An arginine in a loop of the target, the bacterial periplasmic copper-binding protein NosD beta helix domain-containing protein, stands out at this site: acidic, basic and aliphatic side chains of the starting antibody Fv all gather around it. The structures and binding outcomes described here come from computation, with nothing measured.

Target sequence: MNLLRNSVDNQADGIHLDDVTCPGGSASCVVNGNASHHNFSLPIPCHGITLNGTTGYTLTRNVTFNNGENGFENAGIYLVNGATGNTITNNDSSNNLGFGIAASGIGTSGNNIVNNVALFNTSIPGVYADLGEVSGAGPNTWNDNNTCQTETGTVPPGVCNPGEG

Starting Fv: VH: QVQLQQWGAGLLKPSETLSLTCAVYGVSISHSLWYWIRQPPGKGLEWIGEILGSGFTDYNPSLKSRVTISVDTSKNQFSLKLSSVTAADTAVYYCAREVKIKKKPYGASYLIWGQGTMVTVSS VL: DIQMTQSPSSLSASVGDRVTITCRASQSIDNVLNWYQQKPGKAPKLLIYAASSLKSGVPSRFSGSGSGTDFTLTISSLQPEDFATYYCQQSLFRPWTFGQGTKLEIK

Here is the predicted structure of the unmutated complex.
Amino acid sequence: MNLLRNSVDNQADGIHLDDVTCPGGSASCVVNGNASHHNFSLPIPCHGITLNGTTGYTLTRNVTFNNGENGFENAGIYLVNGATGNTITNNDSSNNLGFGIAASGIGTSGNNIVNNVALFNTSIPGVYADLGEVSGAGPNTWNDNNTCQTETGTVPPGVCNPGEG
Amino acid sequence: QVQLQQWGAGLLKPSETLSLTCAVYGVSISHSLWYWIRQPPGKGLEWIGEILGSGFTDYNPSLKSRVTISVDTSKNQFSLKLSSVTAADTAVYYCAREVKIKKKPYGASYLIWGQGTMVTVSS
Amino acid sequence: DIQMTQSPSSLSASVGDRVTITCRASQSIDNVLNWYQQKPGKAPKLLIYAASSLKSGVPSRFSGSGSGTDFTLTISSLQPEDFATYYCQQSLFRPWTFGQGTKLEIK
Repeated sequence: MNLLRNSVDNQADGIHLDDVTCPGGSASCVVNGNASHHNFSLPIPCHGITLNGTTGYTLTRNVTFNNGENGFENAGIYLVNGATGNTITNNDSSNNLGFGIAASGIGTSGNNIVNNVALFNTSIPGVYADLGEVSGAGPNTWNDNNTCQTETGTVPPGVCNPGEG
Repeated sequence: QVQLQQWGAGLLKPSETLSLTCAVYGVSISHSLWYWIRQPPGKGLEWIGEILGSGFTDYNPSLKSRVTISVDTSKNQFSLKLSSVTAADTAVYYCAREVKIKKKPYGASYLIWGQGTMVTVSS
Repeated sequence: DIQMTQSPSSLSASVGDRVTITCRASQSIDNVLNWYQQKPGKAPKLLIYAASSLKSGVPSRFSGSGSGTDFTLTISSLQPEDFATYYCQQSLFRPWTFGQGTKLEIK
């Protein structure tokens, strides 16, 4: 099932995949070229794209920005509740009031998060970051060409490349 | 410095297959999004398609039935094939690399272009 | 798909003139717009990204402005080497789309 070139804004929760498993391969299970931005929902967290228990999806060429409100665990791209075997690559997740890209919760593991840009995120430094692996998530793969300033939780130190200038 | 150098046959007959190659220098092909774009003489720019270094492709719907873009990571090259050409396919063909802007403002990208290859399809 | 409409399609101007080229998007693209210059026989070259940011090495006589749907490229004092075709391009929504181009001729 493919989500191609959608624009989502001003929603209580952006693009949301719940408990979907890609049958037999990733080539037909893509979230590609979407824009999800300016989404917020008080008094709960709000995300640009959520992978909730999702397996075997590829997220690529998505832009997630300006999502969430201060104080909440918002993310541009959020993997949760045992999301596994997903590839998050070549996305731009920036200016979110929380995480840029985060994996959260026990069982949220075996995901490949590489070649992304996540800049200018967070509303609480040290708690949220451009990249986050929190609440018992992991292991996931982070250490290949991500452009970011900050990481938190169990994201390996030094995975962020600060960018070209 | 990242550089793109392209080559391929410039003169084709109708019904032949256009085949172009773009070599990438200065960066691994695995780390970017790669494009083919064409420009008919005296006209504007038209997207043909794009490929990730992992092999995922997305094509212009008007060309999708005739186009194949592929990547060869061992050679750091990507290629274009366009089958069943006609005179309407006469154009300069460019390969290009997406460069993400990694500072303010967020979310923007631009293209770095190869030198171009003129392809003429004879009548 | 986002339609990008440039105006004018062509213009002639003298060295030293101030030239303005406009680009309109069919829906808001925030500031995620690029301007390219293409000289005859050459590939397009980036001038301005993110509507107003000047690419390194581009002369300061070039400037860009706009946000949302309406954008401008301005050359403050036209030089002989500025004759070219200029393209705007949005890079927020996929597929990325180009304006039809503006041909600038020097008198």

Heavy- and light-chain residues carry the prefixes H: and L:, while target residues, such as that arginine, R61, carry none. Numbering runs sequentially along each chain. The parent is the best design so far.

## Mutant 1

H:D58W/H:K102I/L:R94D is far less likely to bind, by the model. In the parent, H:D58 forms a salt bridge with R5, H:K102 hydrogen-bonds to T147, and L:R94 lies against R5, G33 and R61. The mutant cannot be placed reliably, so its contacts are unknown. Losing the salt bridge is one possible cause, but the changes cannot be separated.

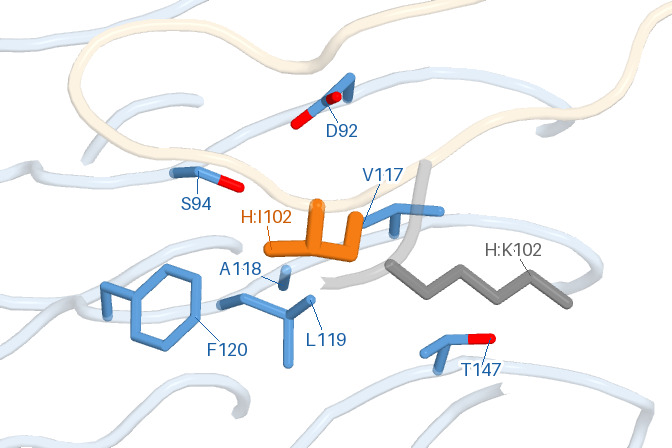
H:K102I is laid onto the parent's pose near V117, L119 and T147, with the old side chain gray, the new one orange and target residues blue. Throughout, dashed lines are the polar contacts of just the one model drawn; the text counts only contacts that most of the models share.

## Mutant 2

With H:D58Y/H:K104M/L:F93V, computed binding goes down sharply. The changes remove the acid paired with R5, replace a lysine that only grazes F120, and shrink the side chain resting on A35. Again no dependable pose emerges. Both mutants so far put an aromatic ring at H:58, which hints that R5 needs its acidic partner.

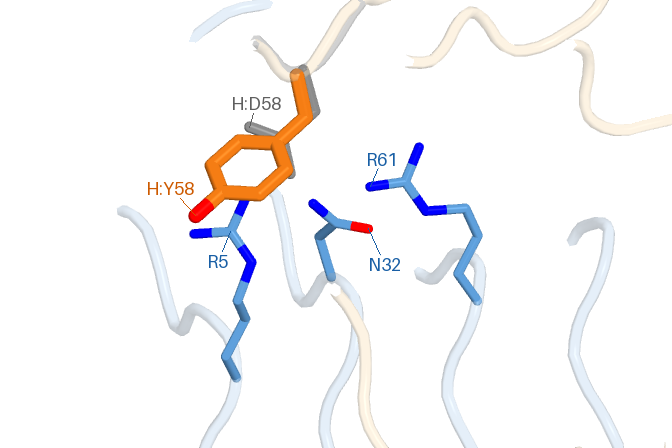
H:D58Y is overlaid on the parent's pose beside R5, N32 and R61.

## Mutant 3

H:H31Y/L:D30E is predicted to be helpful. H:H31 touches N145; the tyrosine keeps that contact, hydrogen-bonds to D144, and meets N115 through both packing and a backbone hydrogen bond. The longer L:E30 settles against F65, which the aspartate hardly reaches, and H:K100 gains a hydrogen bond to N90. Extra reach may help at both positions, and the pair is carried forward.

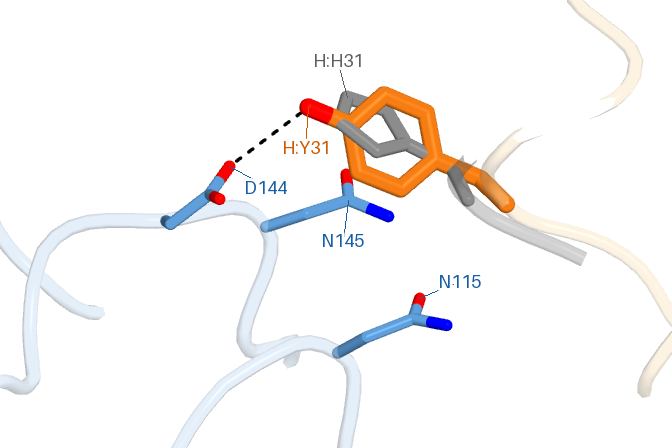
H:H31Y is shown with N115, D144 and N145.

## Mutant 4

The modelled interaction gets much weaker with H:K100S/H:G107R/L:P95W. In the parent, H:K100 bonds to N90, H:G107 makes a backbone hydrogen bond with D92, and L:P95 sits against R5. Shortening the lysine could cost its bond, and the larger residues could crowd the interface, but there is no trustworthy pose to check this against.

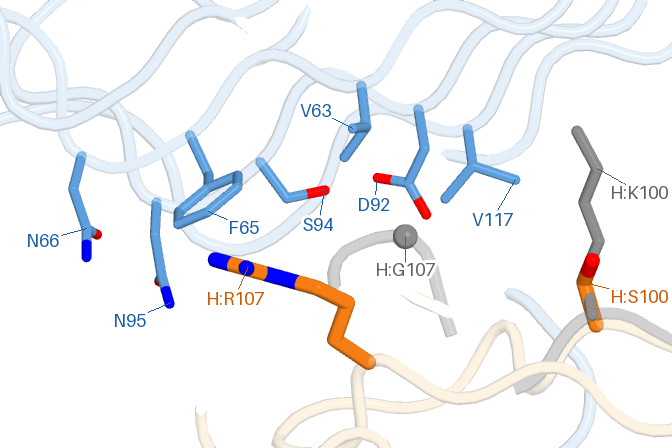
H:G107R and H:K100S are laid onto the parent's pose near F65, D92 and V117.

## Mutant 5

H:E50D makes computed binding go up. Both acids form a salt bridge with R61, but the aspartate trades the glutamate's packing against it for a backbone hydrogen bond. Nearby, H:F56 shifts from V30 and N32 to T58, and H:W47 leaves R5. The shorter side chain probably holds the same charge in a better position. This mutant becomes the parent.

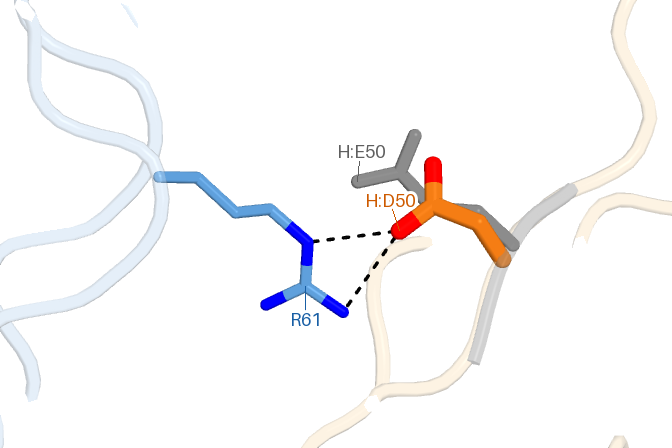
H:E50D is shown next to R61.

## Mutant 6

H:F56W/H:K103W/L:R94W is predicted to be very harmful. H:F56 contacts T58 and T89 and has a backbone hydrogen bond with R61, whereas the tryptophan lies against L4, V30 and N32. H:W103 reaches L119 and Q149, where the lysine only skims F120, and L:W94 keeps the arginine's neighbours. Meanwhile H:Y31 moves toward T87, T89 and V114, losing its bonds to N115 and D144. The added bulk seems to displace useful polar contacts.

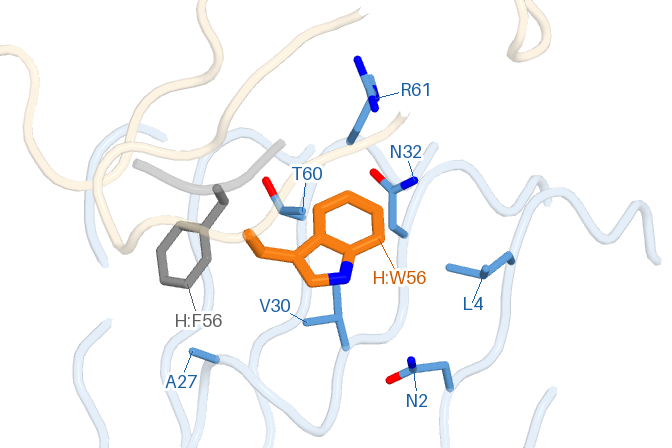
H:F56W is shown among L4, V30, N32 and R61.

## Mutant 7

For H:T57Q/H:K103H/L:R94W, computed binding goes down. H:Q57 loses the threonine's faint contact with R61, and H:103 stays marginal at F120. L:W94 removes a positive charge close to R61 but gives up contact with R5. H:F56 again loses T58 and its backbone bond with R61, which may outweigh any relief from repulsion.

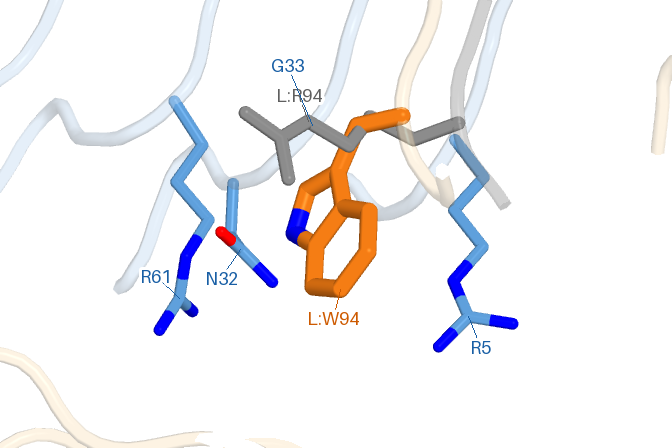
L:R94W is shown with R5, G33 and R61.

## Mutant 8

By the model, H:L52N/H:Y106Q is less likely to bind. H:N52 replaces the leucine's packing against N90 with a hydrogen bond. H:Q106 keeps the bond to N95 but loses the tyrosine's bond to N66 and its ring contacts with F65 and N95. H:Y31 also lets go of N115 and its bond to D144. Polar amides appear to be poor substitutes for the lost packing, though either change could be responsible.

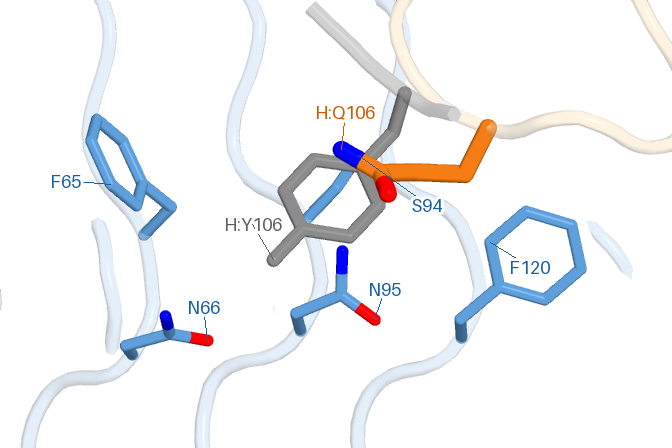
H:Y106Q is shown near F65, N66 and N95.

## Mutant 9

H:D50S weakens the modelled interaction greatly. The parent's aspartate holds R61 through a salt bridge and a backbone hydrogen bond, and with serine the model finds no convincing arrangement. Since glutamate also supports a pose here, this lone change suggests that the negative charge is central, with side-chain length a refinement.

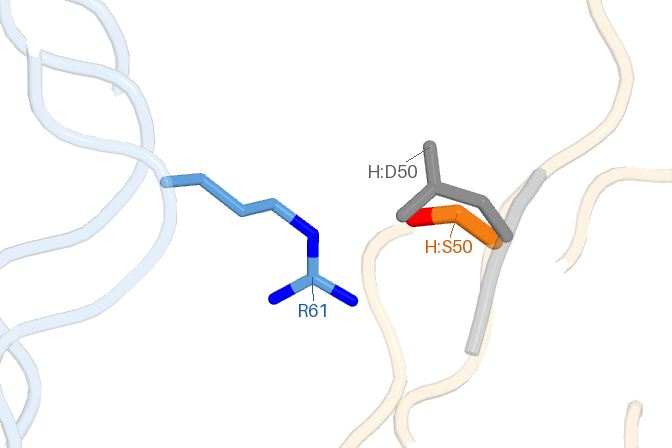
H:D50S is overlaid on the parent's pose beside R61.

## Mutant 10

Computed binding drops steeply with H:D50E/L:E30Y/L:N31T. The restored glutamate hydrogen-bonds to N32 instead of pairing with R61. L:Y30 contacts F65 as its predecessor does, and L:31 has no lasting contact in either form. H:Y31 loses N145, H:L52 loses N90, and H:F56 leaves T58. The result fits the preference for aspartate in mutant 5, but glutamate does pair with R61 in the starting design, so the light-chain changes may contribute.

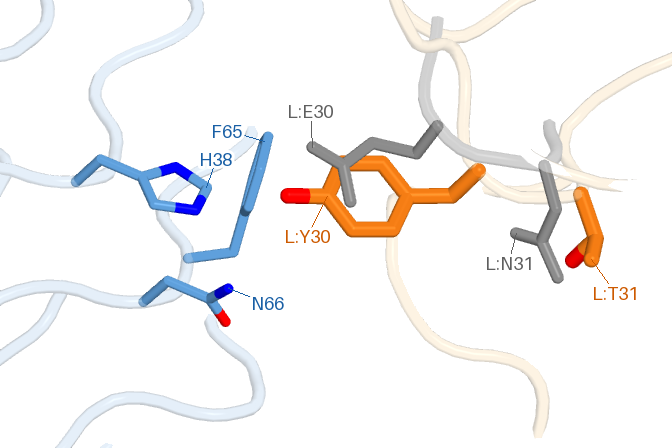
L:E30Y and L:N31T are shown with H38, F65 and N66.

## Mutant 11

H:Y31E is predicted to be harmful. The tyrosine lies across N115, D144 and N145 and bonds to the first two, while the glutamate makes no persistent contact. H:K102 also loses its bond to T147. An acid lacks the ring's flat surface and is probably repelled by D144.

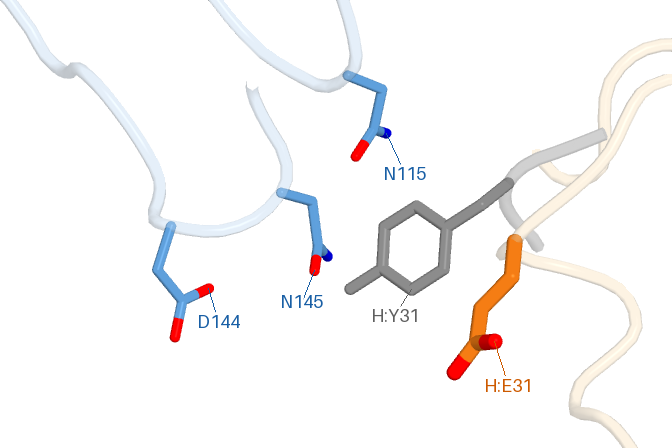
H:Y31E is shown beside N115, D144 and N145.

## Mutant 12

With H:D58T, the modelled interaction gets weaker. Threonine keeps the hydrogen bond to N32 but loses the salt bridge with R5 and the contact with R61. New packing by H:L52 on T60 and H:F56 on V30 does not compensate. This isolated change points to the value of the charge, in line with mutants 1 and 2.

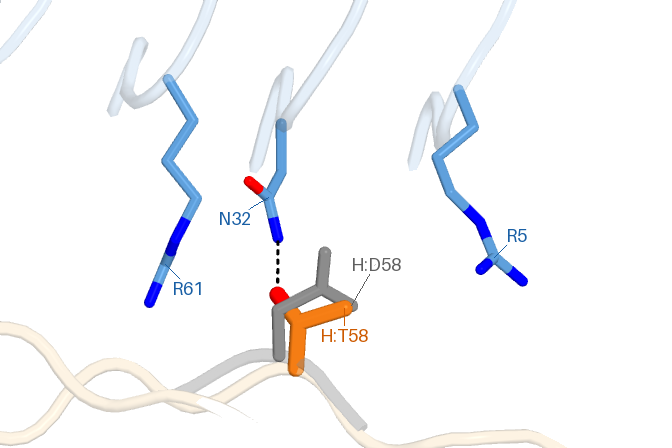
H:D58T is shown with R5, N32 and R61.

## Mutant 13

H:I101P/H:K102A/H:G107L is more likely to bind, by the model. H:P101 forms a backbone-to-backbone hydrogen bond with G165, where the isoleucine has no stable contact. H:A102 gives up the lysine's hold on T147 and E164. H:L107 exchanges the glycine's backbone bond with D92 for contact with F65, which H:Y106 vacates. Elsewhere, H:Y59 gains a backbone bond with R5, L:L92 reaches V63, and L:R94 moves off the like-charged R61. Proline may steady the loop while leucine covers a hydrophobic patch. All three changes are kept.

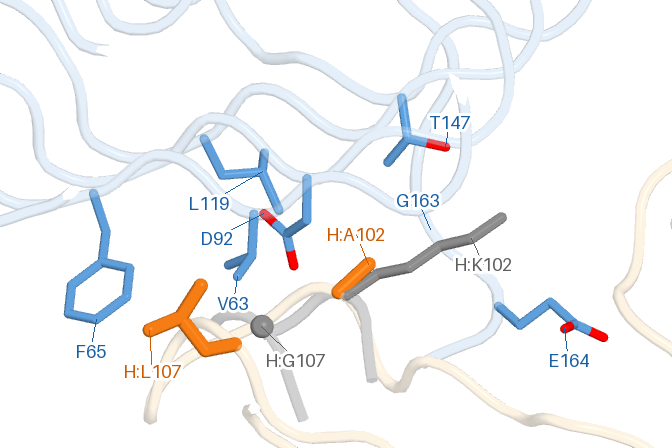
H:K102A and H:G107L are shown with F65, D92, T147 and E164.

## Mutant 14

H:P101I/H:L107G lowers computed binding. These reversions leave only H:A102 from the previous set. H:I101 touches E164 and G165 without the backbone bond, and H:G107 merely brushes D92 and S94 as H:Y106 returns to F65. The H:K100 salt bridge with D92 and the H:Y59 bond with R5 also disappear. Proline, leucine or both therefore seem to contribute to the parent's advantage.

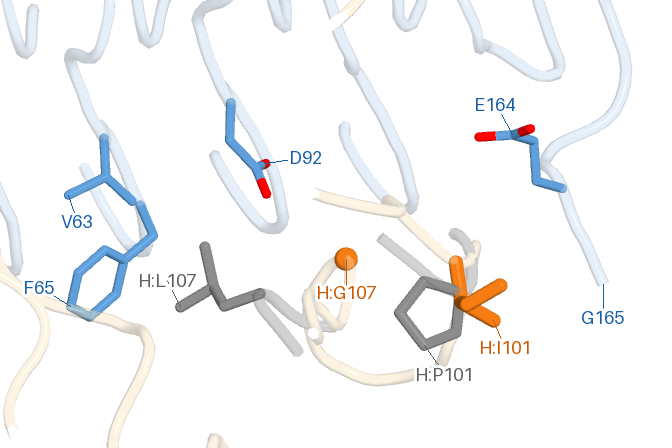
H:P101I and H:L107G are shown with F65, D92, E164 and G165.

## What the predictions favor

The best design is mutant 13, which carries H:H31Y/H:E50D/H:I101P/H:K102A/H:G107L/L:D30E. It has a confidently modelled interface and is predicted to be far more likely to bind than the starting Fv.

Final Fv: VH: QVQLQQWGAGLLKPSETLSLTCAVYGVSISYSLWYWIRQPPGKGLEWIGDILGSGFTDYNPSLKSRVTISVDTSKNQFSLKLSSVTAADTAVYYCAREVKPAKKPYLASYLIWGQGTMVTVSS VL: DIQMTQSPSSLSASVGDRVTITCRASQSIENVLNWYQQKPGKAPKLLIYAASSLKSGVPSRFSGSGSGTDFTLTISSLQPEDFATYYCQQSLFRPWTFGQGTKLEIK

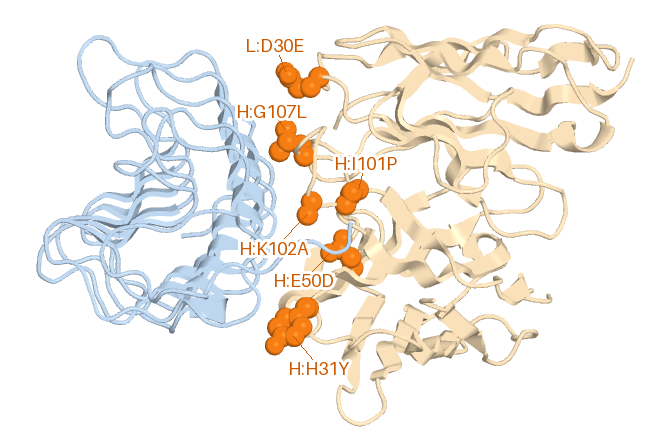
The final complex has the target in pale blue, the binder in pale orange and side chains that differ from the start as orange spheres.

The predictions most clearly favor aspartates facing the target's arginines, at H:50 for R61 and H:58 for R5, and a tyrosine at H:31 for the polar N115, D144 and N145 patch. Evidence from combined changes also supports proline at H:101 beside G165, leucine at H:107 against F65, and keeping H:L52 at N90 and H:Y106 at N66 and N95. In the final model, H:R97 and H:K100 pair with E164 and D92, and L:E30 and L:L92 help cover F65.

The model disfavors neutralizing either aspartate or putting an acid at H:31. Tryptophans at H:56, H:103 and L:94 also look unpromising, although they appear only alongside other changes.